Biochemist: This site on a Bacteroidota phosphoesterase mixes greasy and charged side chains across strands and loops. How does a nanobody cover the former while satisfying the latter?

The target is: MLKIGLLSDTHSYLDDQVLRLLSDRDEIWHAGDFGNIEVSDRLQELAPLRGVYGNIDDAAIRQVHPRVNRFELEGLDVMMTHIGGYPGKYHPDVRQAIMQNPPQLFITGHSHILRVMTDKNLNNLLHINPGAAGRHGFHKVRTMVRFNILEGKVQDLQVLELGKRA

The starting nanobody is: QVQLVESGGGLVQPGGSLRLSCAASGILIRYSSVGWYRQAPGKQRELVARSASADEIDYADSVKGRFTISRDNDKSTVYLQMNSLKPEDTAVYYCNIQYIGSGGNGLEESWGQGTQVTVSS

Folding the sequences together gives this model.
């Protein structure tokens, strides 16, 4: 069983509360818009980090994190990308890849709005957008997500409210 | 225990309006994907409207511009405003909520019992 901490859209803001909520995770996943490389570095100090870059991220971040991160972990096939849409409205940049070889878990960021849903037409593909953990944007509440991976399945999915954006 | 109770259905003439409500108990709908489905006699249940989030909403082509899904997170209630109703909209309408379950299996789903909408002259 692996314990995963998932966040996105930090926009250069990473406070002690988030770090404490990630401190017991086996891996940390970040769905893009780190803001600066220091967020990436700090998260890597806590646990193995898997990330993708977002639309505001600079060259330093893009050298460390890919645009699309496709991997298998504990039997779970995962695809992460910052701007990817959601079931019924996949972004054109990833739609064909998803339709031809659907992952079990599809993770995005960008909208700053928490979203959890399934695509029943793609073998119950689970989609998660953890919302924004940062303070920039139009979201009213900062969020992140934690879950476990056991035998190729997402379990114990939790939405964590981090407080008001401003 | 999650329970969904629909209301607001009824008999209406073509061109009329109805507002359906779905009261959810036992969950916070703020983080849920919520939707309305309908099933006409002898037909498969079909999606009418889905709110993946407050700002990310999808409609079936047949209802775009006439129906509006919305939610009130504080009241744990989902709405479907149906305008310019047609005989083809006659169906049982079901509320659906996908939510994060306390049982640890990630995402769970709940359905209401349905409310009848009948559009006839």
């Amino acid at each position: 069983m692996l314990k995963i901490g998932l966040l996105s859209d930090t926009h250069s803001y990473l406070d002690d509360q988030v770090l404490r909520l990630l401190s017991d995770r086996d891996e940390i996943w970040h769905a893009g818009d780190f803001g600066n490389i220091e967020v990436s570095d700090r998260l890597q100090e806590l646990a193995p980090l898997r990330g993708v870059y977002g639309n505001i991220d600079d060259a330093a971040i893009r050298q460390v994190h890919p645009r699309v991160n496709r991997f298998e972990l504990e039997g779970l096939d995962v695809m992460m990308t910052h701007i990817g849409g959601y079931p019924g409205k996949y972004h054109p940049d990833v739609r064909q890849a998803i339709m031809q070889n659907p992952p079990q878990l599809f993770i995005t960021g960008h909208s700053h709005i928490l979203r959890v849903m399934t695509d029943k037409n793609l073998n119950n593909l689970l989609h998660i957008n953890p919302g924004a953990a940062g303070r920039h944007g139009f979201h009213k509440v900062r969020t992140m997500v934690r879950f476990n991976i056991l035998e190729g399945k997402v379990q114990d999915l939790q939405v964590l409210e981090l407080g008001k954006r401003a | 225990q999650v329970q969904l109770v629909e209301s607001g259905g009824g008999l209406v003439q073509p061109g009329g309006s109805l507002r359906l409500s779905c009261a959810a108990s036992g969950i916070l709908i703020r983080y849920s994907s919520v939707g309305w489905y309908r099933q006409a006699p002898g037909k498969q249940r079909e999606l009418v409207a889905r709110s993946a989030s407050a700002d990310e909403i999808d409609y079936a082509d047949s209802v775009k511009g006439r129906f509006t899904i919305s939610r009130d997170n504080d009241k744990s209630t989902v709405y479907l405003q149906m305008n310019s109703l047609k005989p083809e909209d006659t169906a049982v309408y079901y509320c659906n909520i996908q939510y994060i379950g306390s049982g640890g299996n990630g995402l769970e789903e709940s359905w209401g019992q349905g409310t009848q909408v009948t559009v006839s002259s």

Structural biologist: Every structure and outcome here comes from comparing computed models, not from measurement. The starting nanobody is our working design, and it has no reliable placement on the target.

Biochemist: What does R50M+S53K do in the nanobody's CDR2?

Structural biologist: Predicted affinity decreases. A positive charge moves along the loop, but neither version docks reliably, so contacts cannot say why.

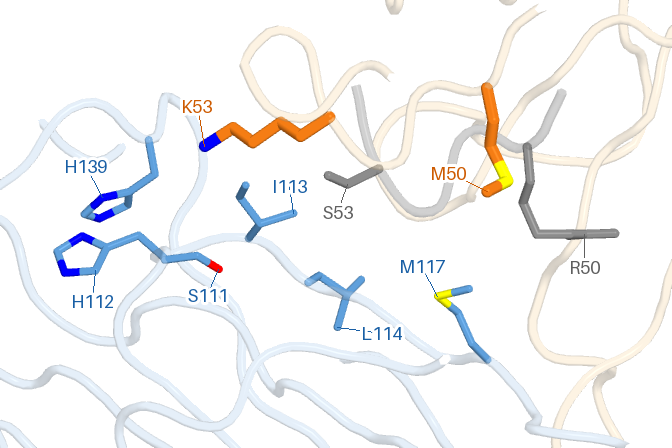
R50M+S53K near target S111, H112, I113, L114, M117 and H139, with old side chains gray, new ones orange and target residues blue. In every panel, a dashed line is a polar contact in that particular model; the description keeps to bonds found in a majority of the models.

Biochemist: And S33V+A52K+Q98R, one change in each CDR?

Structural biologist: This candidate is predicted to bind more weakly. It gains a valine and two long cationic side chains, and its placement stays uncertain.

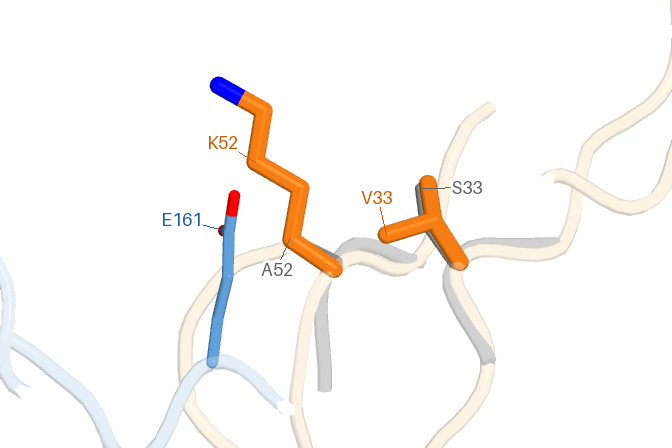
A52K+S33V near target E161, with the old binder laid onto the new pose.

Biochemist: What about A52I+S53F+D58W?

Structural biologist: Predicted binding is reduced. CDR2 gains hydrophobic bulk and loses an acid without settling onto the target.

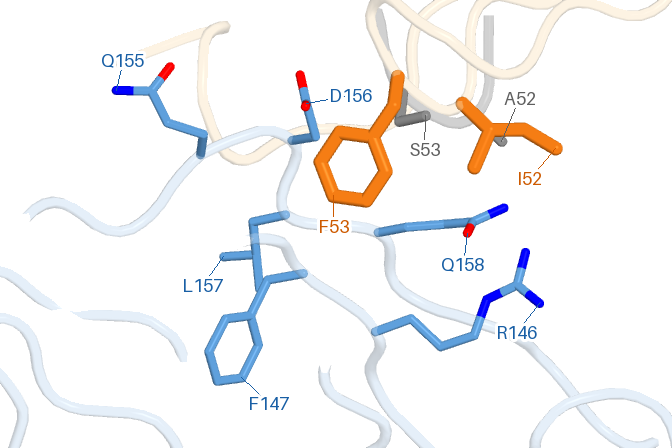
S53F+A52I near target R146, F147 and Q155 to Q158, with the old binder laid onto the new pose.

Biochemist: How does Y31E+S53T+G104M fare?

Structural biologist: It is predicted to be harmful. An aromatic ring in CDR1 becomes an acid while the other loops gain bulk, and the effects cannot be separated.

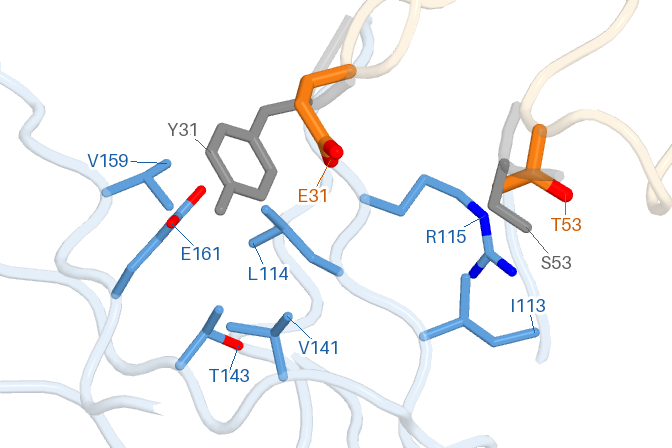
Y31E+S53T near target I113, L114, R115, V159 and E161.

Biochemist: And D55G alone?

Structural biologist: Predicted affinity decreases. Glycine removes a charge and may loosen CDR2, but there are no trustworthy contacts to interpret.

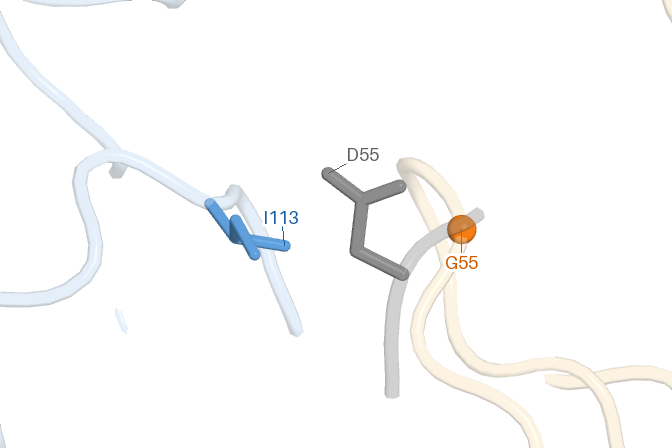
D55G near target I113.

Biochemist: What about G101S, in CDR3?

Structural biologist: Predicted binding is essentially unchanged. The small polar side chain seems tolerated, but docking remains unresolved and the change is not kept.

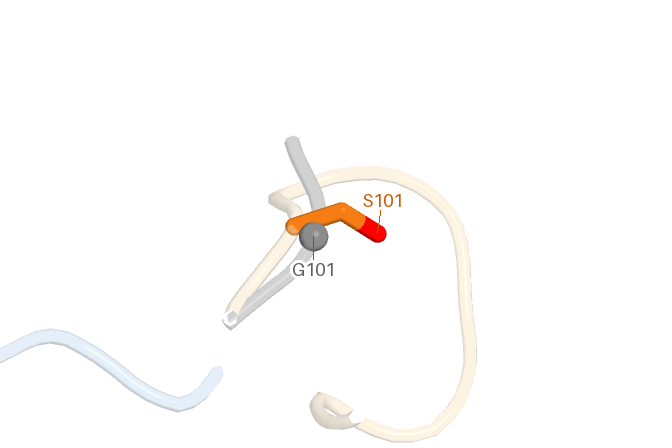
G101S, with no target residue close enough to draw.

Biochemist: And G104R+L107I+E109L in the same loop?

Structural biologist: That candidate is predicted to bind more weakly. CDR3 becomes more positive and gains a greasy side chain, still without a defined interface.

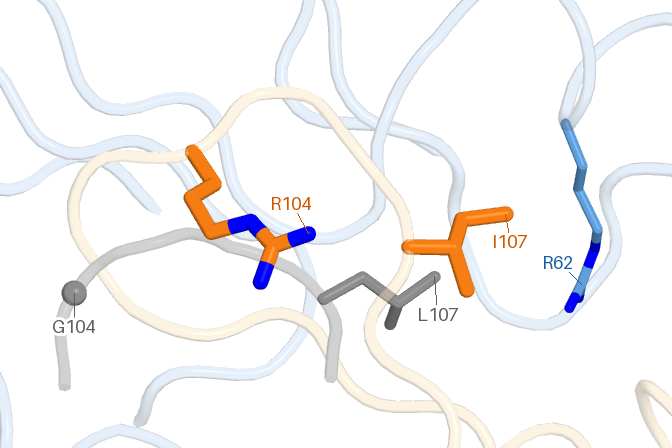
L107I+G104R near target R62, with the old binder laid onto the new pose.

Biochemist: What does S53A do?

Structural biologist: It is predicted to be harmful. Only a hydroxyl is removed, which suggests that serine is useful here, though no partner can be identified.

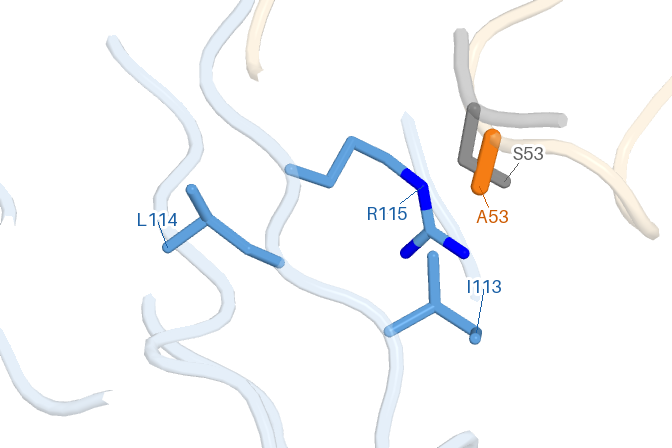
S53A near target I113, L114 and R115.

Biochemist: And Y31F+S53R+I100L?

Structural biologist: Predicted binding is reduced, again without dependable contacts. Every candidate replacing binder S53 has lost ground, although only S53A isolates that position. The starting sequence remains the working design.

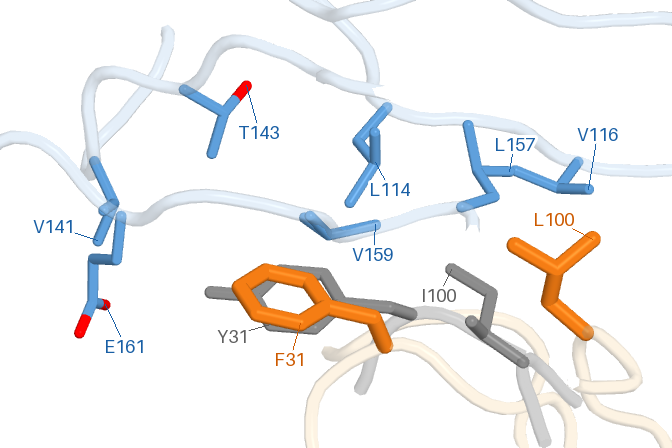
Y31F+I100L near target L114, V116, L157, V159 and E161.

Biochemist: What happens with S33V+G101S?

Structural biologist: Predicted affinity increases, and this becomes the working design. The nanobody now takes a definite position, with its V33 against target M117, while its S101 makes no lasting contact. Since G101S alone is neutral, valine probably drives the gain, offering methionine a nonpolar surface in place of a hydroxyl. Valine is also in the weaker S33V+A52K+Q98R, where the other changes may outweigh it.

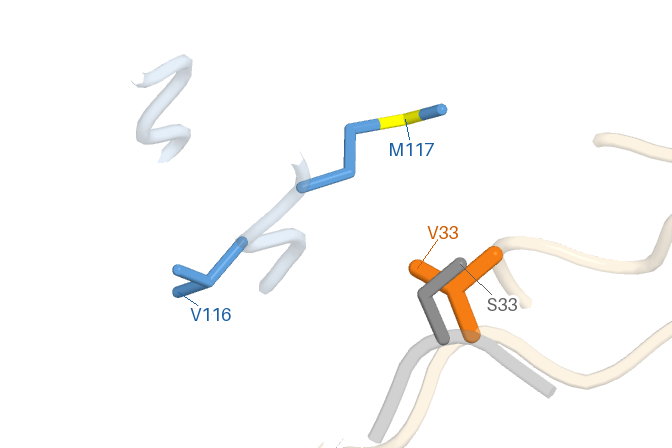
S33V near target V116 and M117.

Biochemist: From there, what does L107F do?

Structural biologist: It is predicted to bind more weakly. Binder L107 nestles against target V116, M117, T118 and L126, whereas with phenylalanine the placement becomes uncertain. The larger, rigid ring may not fit against these strands, so leucine stays.

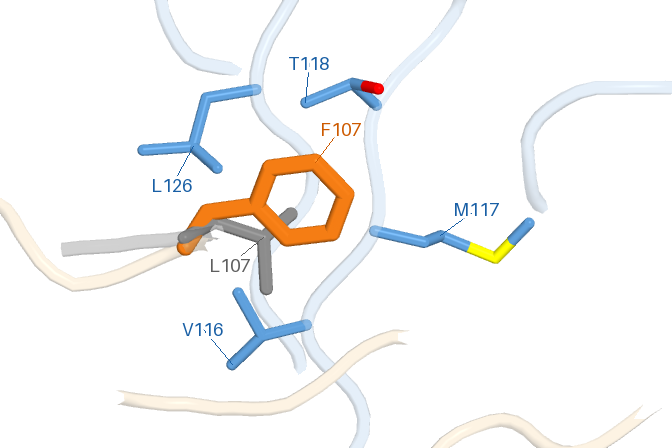
L107F near target V116, M117, T118 and L126.

Biochemist: And R50N?

Structural biologist: Predicted affinity decreases sharply. Binder R50 hydrogen-bonds to the backbone of target P87 and lies against M117. Asparagine is probably too short to do both, and the defined docking is lost. Arginine stays.

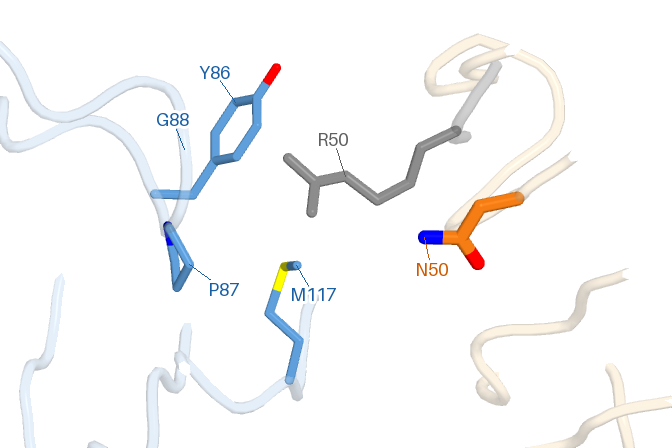
R50N near target Y86, P87, G88 and M117.

Biochemist: What about G104D?

Structural biologist: It is predicted to be helpful and joins the working design. The glycine only grazes target D156, whereas aspartate forms a salt bridge with target K153 and a hydrogen bond to Q155. The carboxylate plausibly gives CDR3 a polar foothold on that strand.

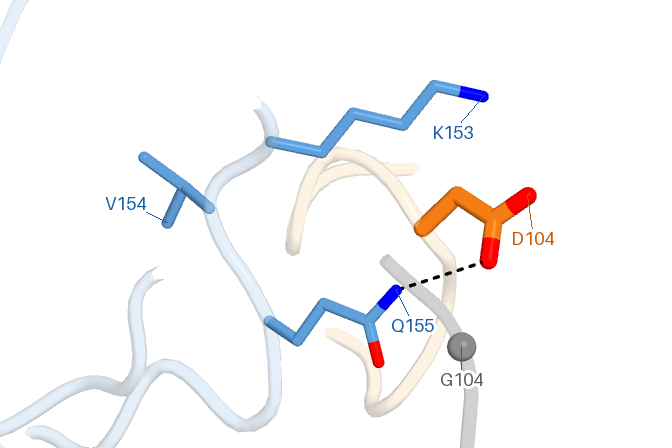
G104D near target K153, V154 and Q155, with the old binder laid onto the new pose.

Biochemist: How does D55G+Y99R+L107A fare?

Structural biologist: It is predicted to bind much more tightly, and all three changes carry forward. Binder G55 brushes target I113, where aspartate had no steady contact. Neither tyrosine nor arginine at 99 engages the target consistently. Binder A107 keeps leucine's contact with target M117 but gives up V116, T118 and L126.

Elsewhere, binder E56 now rests against target I113 and makes a backbone hydrogen bond to R115. There are possible costs, as binder R50 comes near the like charge of target R115, and binder D58 loses its packing against target K89. Perhaps glycine lets CDR2 settle closer while alanine makes room. No single change can take the credit, though, and D55G alone is predicted to harm the starting design.

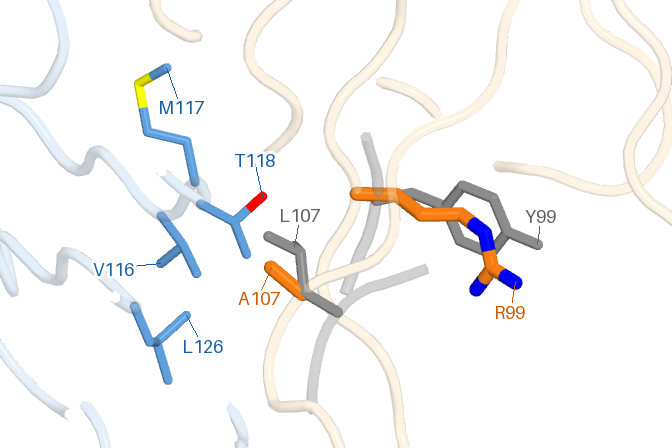
L107A+Y99R with target V116, M117, T118 and L126.

Biochemist: What does Y31F+I100L do in this background?

Structural biologist: Predicted binding is greatly reduced, so neither is kept. Binder Y31 lies against target L114, V159 and E161 and hydrogen-bonds to E161, while binder I100 fits against target V116, L157 and V159. Phenylalanine lacks the hydroxyl, leucine branches differently, and the pair leaves no reliable docking. Either change could be responsible, or both.

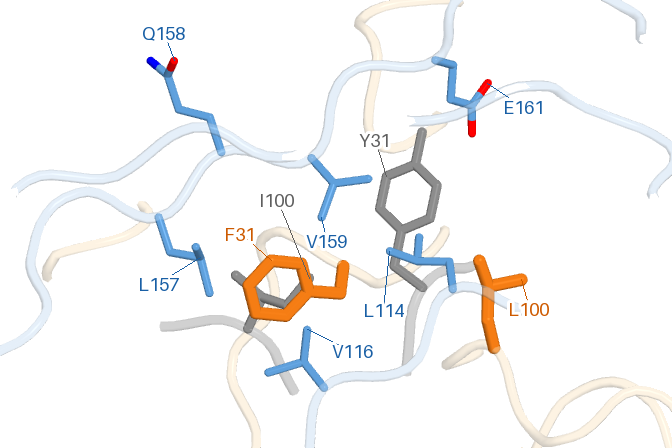
Y31F+I100L near target L114, V116, L157, Q158, V159 and E161.

Biochemist: And G106D?

Structural biologist: It is predicted to be very harmful and is dropped. Binder G106 lightly touches target V116, L126, V154 and L157, all hydrophobic. With aspartate the placement turns uncertain, probably because a charged side chain would crowd this patch and shed water without finding a partner.

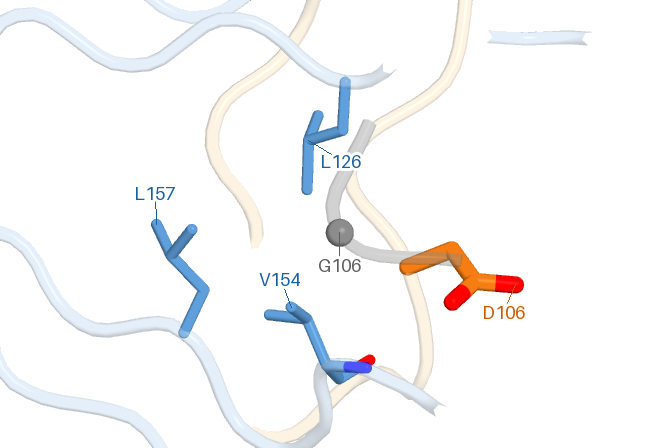
G106D near target L126, V154 and L157.

Biochemist: Which design comes out best overall?

Structural biologist: The one carrying S33V+D55G+Y99R+G101S+G104D+L107A. It has a confidently modelled interface and is predicted to bind far more tightly than the start.

Its sequence is: QVQLVESGGGLVQPGGSLRLSCAASGILIRYSVVGWYRQAPGKQRELVARSASAGEIDYADSVKGRFTISRDNDKSTVYLQMNSLKPEDTAVYYCNIQRISSGDNGAEESWGQGTQVTVSS

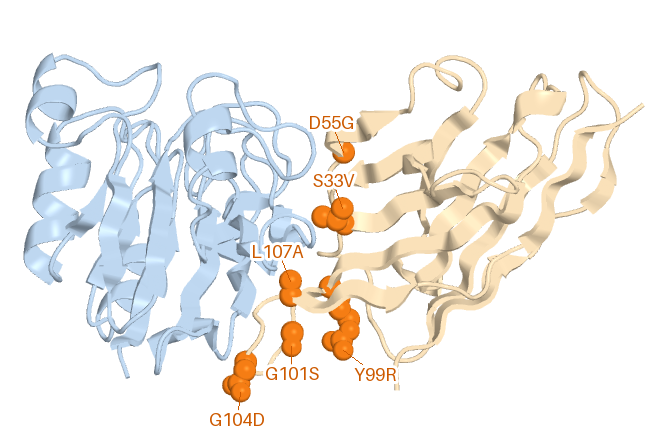
The whole final complex, with the target pale blue, the binder pale orange and side chains that differ from the start as orange spheres.

Biochemist: So what does this target want from a binder?

Structural biologist: The predictions favor closely fitted nonpolar contact across its strands. Compact side chains at binder V33 and A107 meet target M117, branched I100 covers target V116, L157 and V159, and small A52 sits against target R115. Binder Y31 supplies both a ring for target L114 and V159 and a hydrogen bond to E161.

Around that core, they favor matched polar groups. Binder R50 reaches the backbone of target P87, and binder Q98 hydrogen-bonds to target T118. Acids at binder E56 and D58 form salt bridges with target R115 and K89, respectively, and both touch Y86. Binder D104 hydrogen-bonds to target Q155, although its salt bridge to K153 is absent from the final model.

They disfavor an aromatic ring at binder position 107, shortening R50, replacing Y31 and I100 together and, at least in the starting design, replacing S53. Charge needs careful placement: aspartate is favored at binder position 104, beside polar partners, but best avoided at 106, where glycine faces a hydrophobic patch.